# Designing a minibinder around an exposed phenylalanine

A phenylalanine sits on a helix of the target, flanked by charged side chains and nearby loops. The target is a Flavobacteriales protein containing a calcium/calmodulin-dependent protein kinase II association domain, and the binder has 90 residues.

Target sequence: MENALKKWIDLVSVQDMDGVVGLYAEDGLLLGTFSDEIRQGKVKIREYFEFFLAKKPKASVSEYKIHIIDDKSFTINGFYDFEVDSQDGSRINSRARFTFVFQKQGEDFKILSHHSSVMP

Starting binder: SGRPLLRRPTPRERRRAERVRDRYYAAAARALNRARAEGRMRESAVIRLLGLLEYRYFRIMKAWARGEASLEETMDQLRAVTALFIARGR

In silico complex, binder last:
């Protein structure tokens, strides 16, 4: 379960577009940190990561908690920190709250739903 | 909708639009950071609003690159969205 979060963190931190989008279910949902819309499906999710990965994020998890739903589903909830490019050329740090809903699809756990928001 | 796509931007046009976008971003950043410094806005809100503004610019520029908007429409949209975010700093 923790490895699923680590994989997302690592792929974001090296800007691996195909890798990170591949973690989502075909009908996965994303509410991205800097987006004002709900994105469903890999096409829409890839569009968001085109934007987000261009900021060259380095990500780390500060804390998390796991909620097991059943043998096929769990959530991971917590805070991650991003260091990203700002449009003015500086690097900024931003802490965000996340929830990932993982669902087993075949042999792999896929992200069914992902919410991310900047700390209040 | 049968509206035909417009021609794609040239590299020179893209660079010009990017320079305009960067100037607009700087103006919005100044307004929002002033609001933060004066205690009217939390730092987290400034980060959120500037991130959203960057996303809105990304969408505007992408539509133009796809031929879905003219250069004039793109410049108007960049200016209009920037004005909204500057106003959030007041």

Every structure and outcome here is computed, and none has been tested experimentally. Each mutant changes only the binder and is compared with the reference, the best design so far.

## The binder's two helices

Trp64, on helix 2, has no steady target contact. What happens with phenylalanine in its place?

Prediction: Computed binding goes up, and this mutant becomes the reference. Phe64 makes no steady contact either. Elsewhere, Glu54 gains packing on target Ser86 and Arg66 loses its salt bridge to target Glu47, which leaves the improvement without a clear explanation.

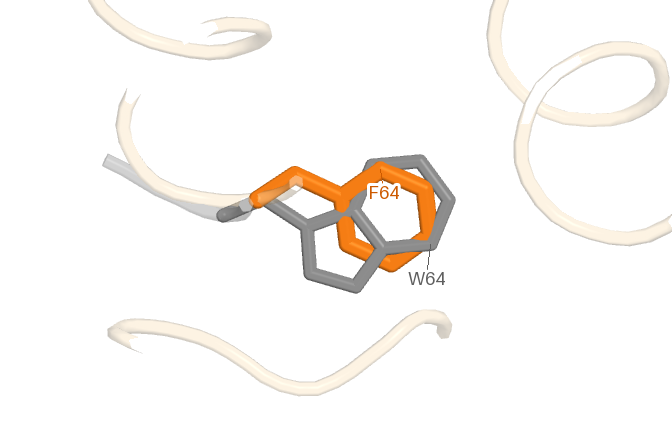
Phenylalanine in place of Trp64, with the old side chain gray and the new one orange; target residues, blue in other close-ups, are too distant to draw. Here and below, any dashes link polar atoms that lie close in one sampled model; the text goes by what most predictions agree on, which may be fewer bonds.

Arg21 rests on target Gln87, Tyr25 on target Gln87 and Asp88, and Lys62 pairs with target Glu47 and Glu50. What if they become glutamine, leucine and proline, respectively?

Prediction: Predicted affinity decreases sharply, and no reliable complex emerges. Proline removes a charge and may disrupt helix 2, but the three changes cannot be judged separately.

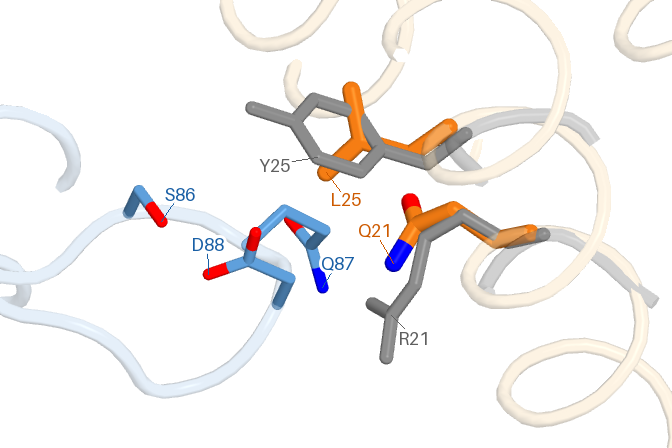
Gln21 and Leu25, overlaid on the reference pose near target Ser86, Gln87 and Asp88.

## The face along helix 2

Tyr55 packs against target Ser35 and Phe51 and hydrogen-bonds to target Arg39. How does valine fare in its place?

Prediction: The mutant is predicted to bind far more weakly. Val55 touches target Phe34 and Phe51 but loses Ser35 and Arg39, while Ser44 and Glu54 also lose contacts. Valine is probably too small to fill the ring's space.

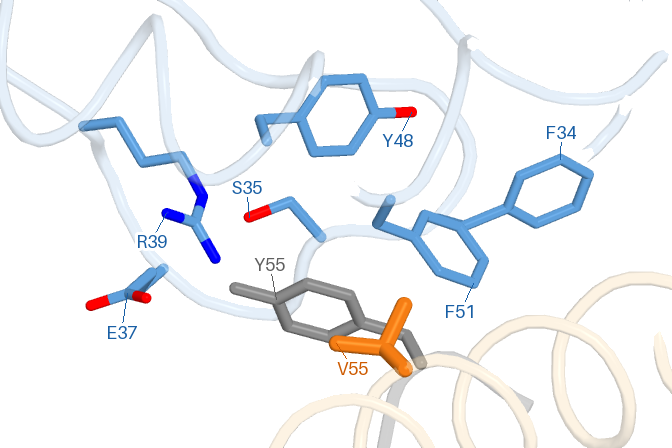
Valine in place of Tyr55, among target Phe34, Ser35, Arg39 and Phe51.

Ser44 hydrogen-bonds to the backbone of target Met119 and Pro120. What does methionine do here?

Prediction: Computed binding goes down. Met44 lies against target Ser94 and Val118, packing that apparently cannot repay the lost hydrogen bonds.

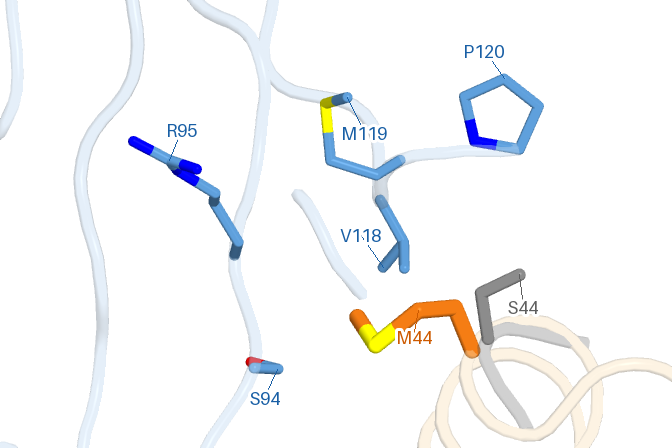
Methionine in place of Ser44, near target Ser94, Val118, Met119 and Pro120.

Tyr25 touches target Gln87 and Asp88, while Tyr55 meets target Ser35, Arg39 and Phe51. Arg59 pairs with target Glu37, close to the like charge of Arg39. What follows from phenylalanine in place of both tyrosines and lysine in place of Arg59?

Prediction: Predicted affinity increases greatly, and all three changes enter the reference. Phe25 keeps its partners. Phe55 trades the hydrogen bond for packing on target Arg39 and adds target Tyr48. Lys59 keeps the salt bridge, remains near Arg39 and also touches target Glu47. A purely hydrophobic ring may suit the aromatic patch better, though no single change can take the credit.

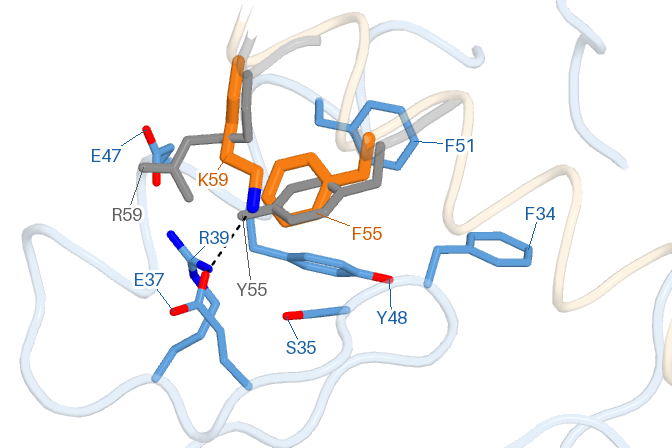
Phe55 and Lys59 in place of tyrosine and arginine, beside target Glu37, Arg39, Tyr48 and Phe51.

Arg48 lies against target Val118. What is the effect of histidine in its place?

Prediction: The mutant is predicted to bind more weakly. His48 retains Val118 and adds a hydrogen bond to the backbone of target Thr33, while Ser44 stops packing on target Pro120. The ring may fit less well than arginine's flexible chain, but the contacts do not settle this.

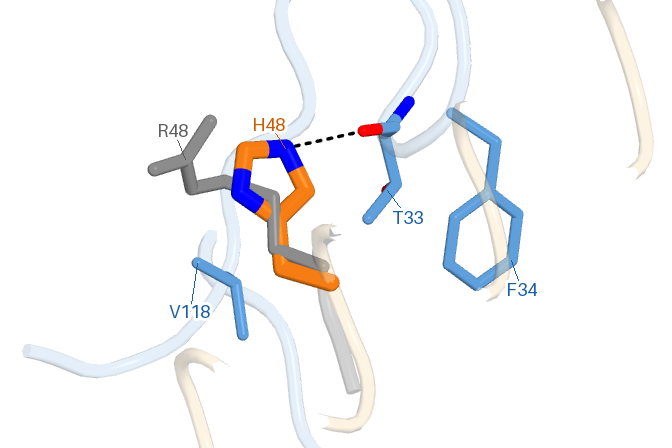
Histidine in place of Arg48, near target Thr33, Phe34 and Val118.

Ser44 binds the backbone of target Met119 and Pro120, Leu52 covers target Phe34, Ser35 and Asp36, and Phe58 rests on target Glu50 and Phe51. What if they become glutamine, valine and lysine, respectively?

Prediction: Computed binding drops steeply, leaving no trustworthy placement of the binder. Three contact points change together, so this mutant alone cannot show which matters most.

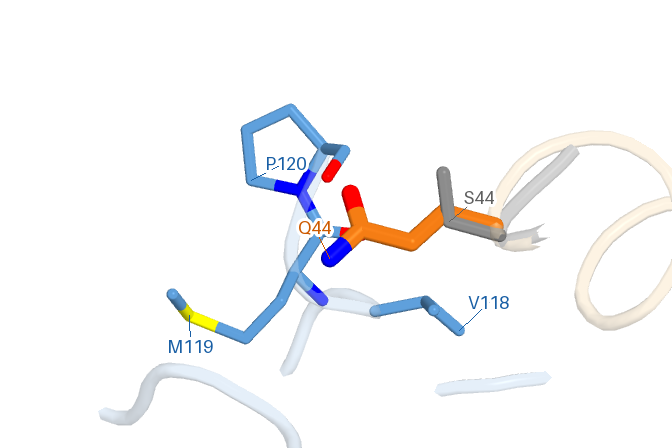
Glutamine in place of Ser44, overlaid on the reference pose near target Val118, Met119 and Pro120.

## The binder's N-terminal region and the Phe51 patch

Pro11, in helix 1, has no lasting contact with the target. What about alanine in its place?

Prediction: Predicted affinity is about the same, so the reference stays. Ala11 also lies outside the interface.

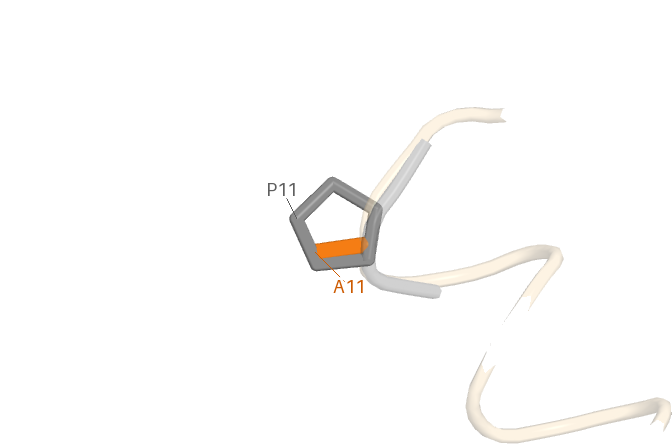
Alanine in place of Pro11, with no target residue close enough to draw.

Thr10, in the preceding loop, also lacks a steady partner. How does serine compare?

Prediction: Computed binding hardly moves, and the change is not kept. Ser10 finds no partner, and Lys59 loses its packing on target Glu47 at little apparent cost.

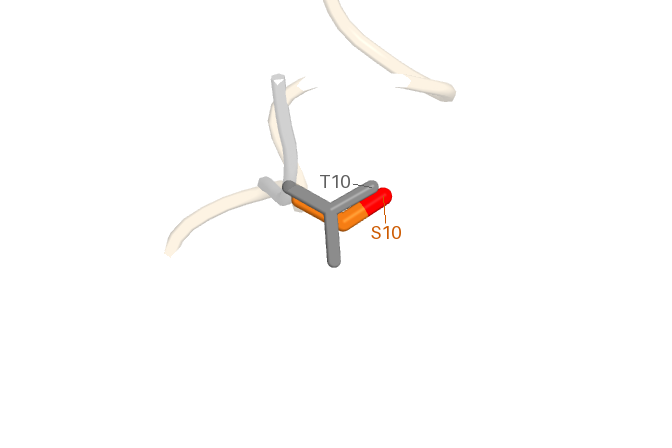
Serine in place of Thr10, with no target residue nearby.

Phe58 packs on target Glu50 and Phe51. What happens with lysine as the only change?

Prediction: The mutant is predicted to bind much more weakly, with no dependable complex. Lysine could in principle pair with Glu50, but ring packing against Phe51 seems to matter more. This change could by itself account for the result of the earlier triple mutant containing it.

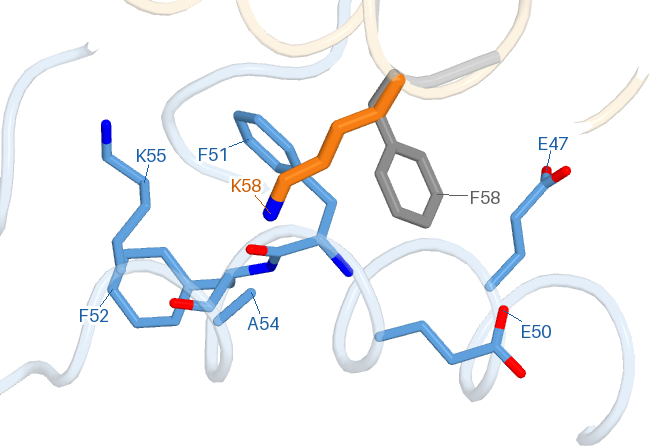
Lysine in place of Phe58, overlaid on the reference pose near target Glu50, Phe51 and Lys55.

Pro9 is a loop residue with no steady target contact. What does arginine do there?

Prediction: Predicted affinity is essentially unchanged, and the reference stands. Arg9 gains no partner for its charge.

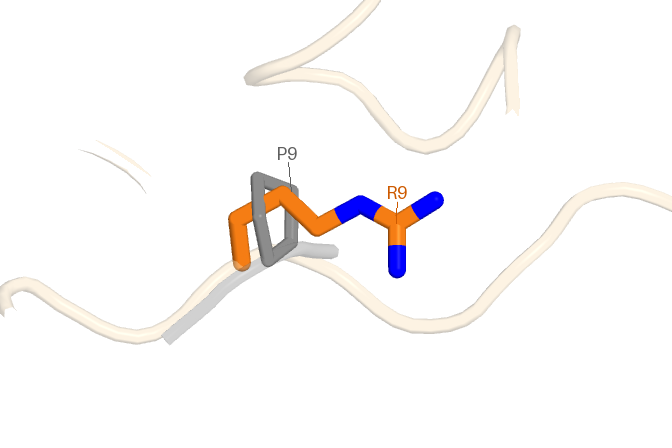
Arginine in place of Pro9, with no target residue in range.

## The aromatic patch and its surrounding loops

Phe25 touches target Gln87 and Asp88, and Phe55 packs among target Ser35, Arg39, Tyr48 and Phe51. Glu54 pairs with target Lys55, packs on target Phe51 and Gln87, and hydrogen-bonds to the Gln87 backbone. What follows from tyrosine at 25, leucine at 55 and arginine at 54?

Prediction: Computed binding goes far down, and the binder finds no convincing position. Repulsion between Arg54 and target Lys55 is plausible, as is a cost from losing the ring at 55, but neither is isolated.

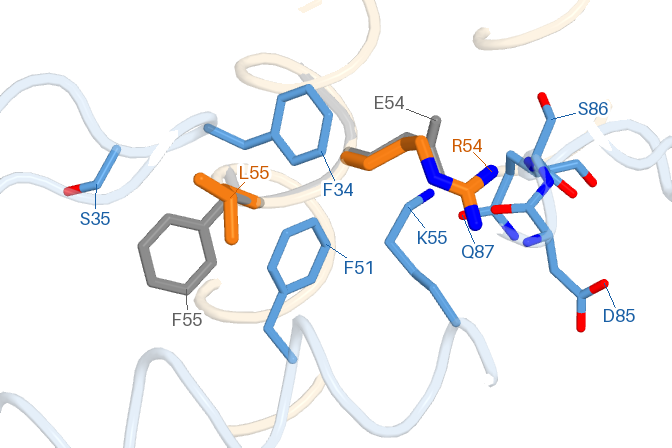
Arg54 and Leu55, overlaid on the reference pose near target Phe51, Lys55 and Gln87.

Leu52 covers target Phe34, Ser35 and Asp36. How does proline fare in its place?

Prediction: Predicted affinity decreases substantially. Pro52 still touches Phe34 and Asp36, and new contacts appear elsewhere, including a salt bridge from Arg88 to target Asp36. Proline lacks the backbone NH needed in mid-helix, so it probably distorts helix 2.

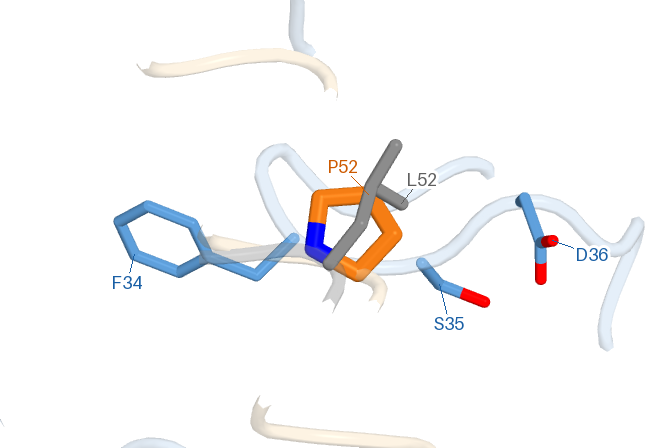
Proline in place of Leu52, beside target Phe34, Ser35 and Asp36.

Arg42, in a binder loop, only grazes target Pro120. What comes of methionine here?

Prediction: Computed binding stays roughly level, and the change is not adopted. Met42 does pack on Pro120, but this peripheral contact seems to add little.

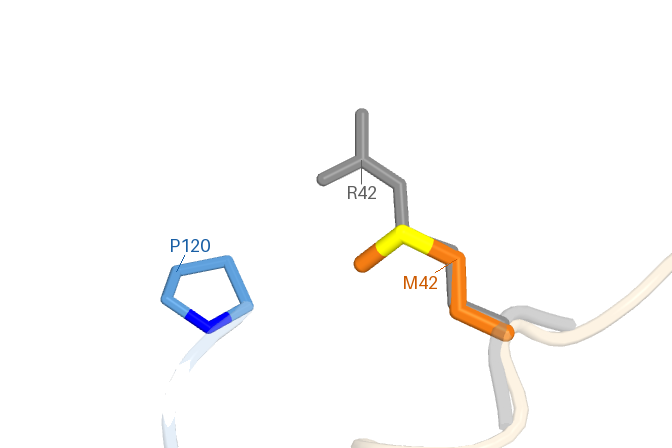
Methionine in place of Arg42, next to target Pro120.

Ala29, on helix 1, has no steady target partner. What happens with lysine in its place?

Prediction: The mutant is predicted to bind more tightly and becomes the reference. Lys29 forms a salt bridge with target Asp88, beyond alanine's reach, which likely explains the gain. Glu54 also regains packing on target Ser86, while Asp22 loses a hydrogen bond to target Gln87.

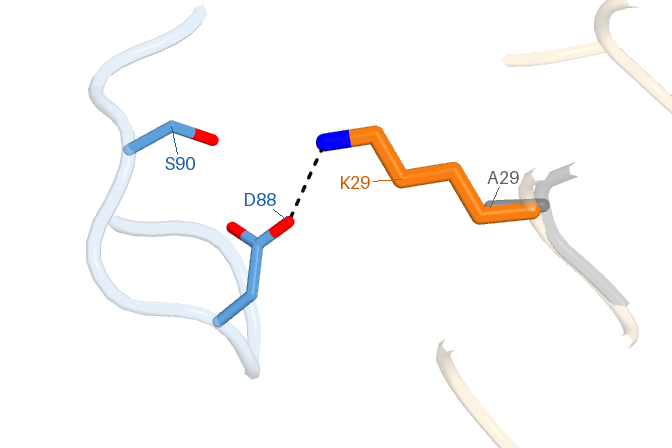
Lysine in place of Ala29, near target Asp88 and Ser90.

Glu54 packs on target Phe51, Ser86 and Gln87, pairs with target Lys55 and hydrogen-bonds to the Gln87 backbone. How does leucine compare?

Prediction: Predicted affinity falls sharply, and the modelled complex becomes unreliable. Leucine can supply neither the salt bridge nor the hydrogen bond, suggesting that packing alone is insufficient here.

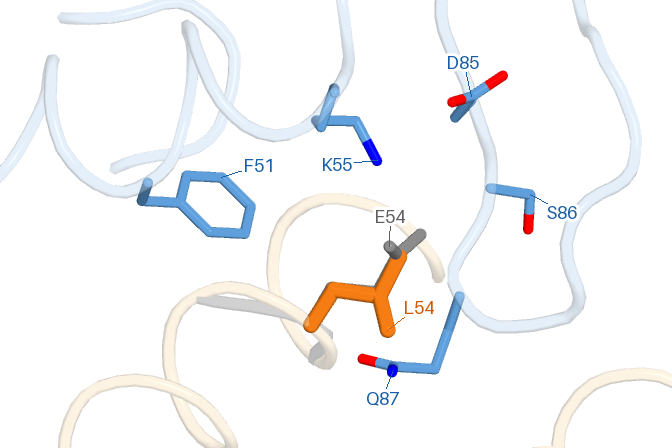
Leucine in place of Glu54, overlaid on the reference pose near target Phe51, Lys55, Ser86 and Gln87.

Phe58 lies against target Glu50 and Phe51. What does valine do in its place?

Prediction: Computed binding goes down by a wide margin. Val58 keeps Phe51 but loses Glu50, and the salt bridges from Arg56 to target Asp36 and Lys62 to target Glu47 disappear. Together with the lysine result, this suggests a need for a broad hydrophobic ring.

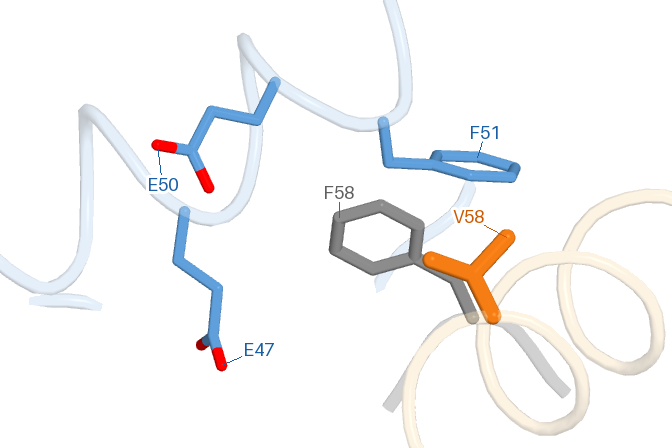
Valine in place of Phe58, near target Glu47, Glu50 and Phe51.

Leu52 rests on target Phe34, Ser35 and Asp36. What about isoleucine in its place?

Prediction: Predicted affinity barely shifts, so leucine stays. Ile52 touches Phe34 and Asp36, just as proline did, which supports the idea that proline's cost came from the backbone rather than from losing Ser35.

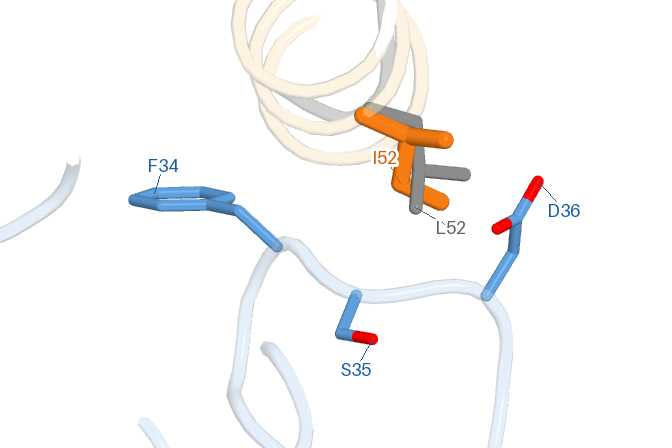
Isoleucine in place of Leu52, beside target Phe34, Ser35 and Asp36.

## What this target wants

The best design carries Phe25, Lys29, Phe55, Lys59 and Phe64. It has a confidently modelled interface and is predicted to bind far more tightly than the starting binder.

Final binder: SGRPLLRRPTPRERRRAERVRDRYFAAAKRALNRARAEGRMRESAVIRLLGLLEFRYFKIMKAFARGEASLEETMDQLRAVTALFIARGR

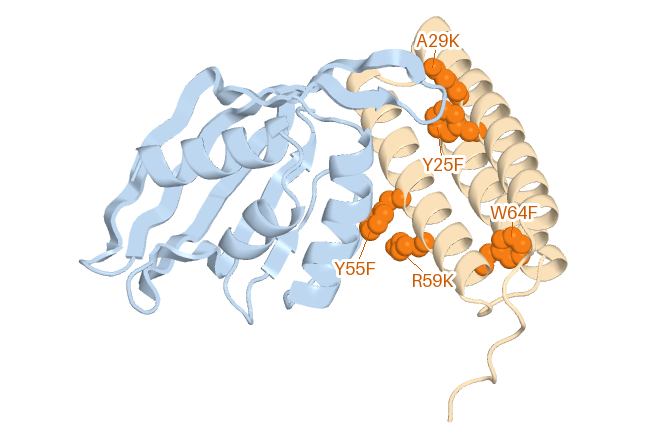
The final complex, with the target pale blue, the binder pale orange and the changed side chains as orange spheres.

The predictions favor aromatic rings at binder positions 55 and 58, packed around target Phe51, and glutamate at 54 to meet target Lys55 and the Gln87 backbone. Leucine or isoleucine at 52 suits the target's Phe34 loop. Toward the target's C-terminus, a small hydrogen-bonding serine is preferred at 44, and arginine at 48 against target Val118.

Around this core, the favored design matches target acids with positive side chains: binder Lys29 with Asp88, Arg56 with Asp36, Lys59 with Glu37, and Lys62 with Glu47 and Glu50. Of these, only Lys29 was tested alone. Binder Arg21 and Phe25 rest on the target's Gln87 loop, while the changes tried at 9 to 11 and 42 make little difference.

The predictions argue against proline within helix 2, shrinking the rings at 55 or 58, putting lysine at 58, and replacing the polar anchors at 44 and 54 with hydrophobic side chains.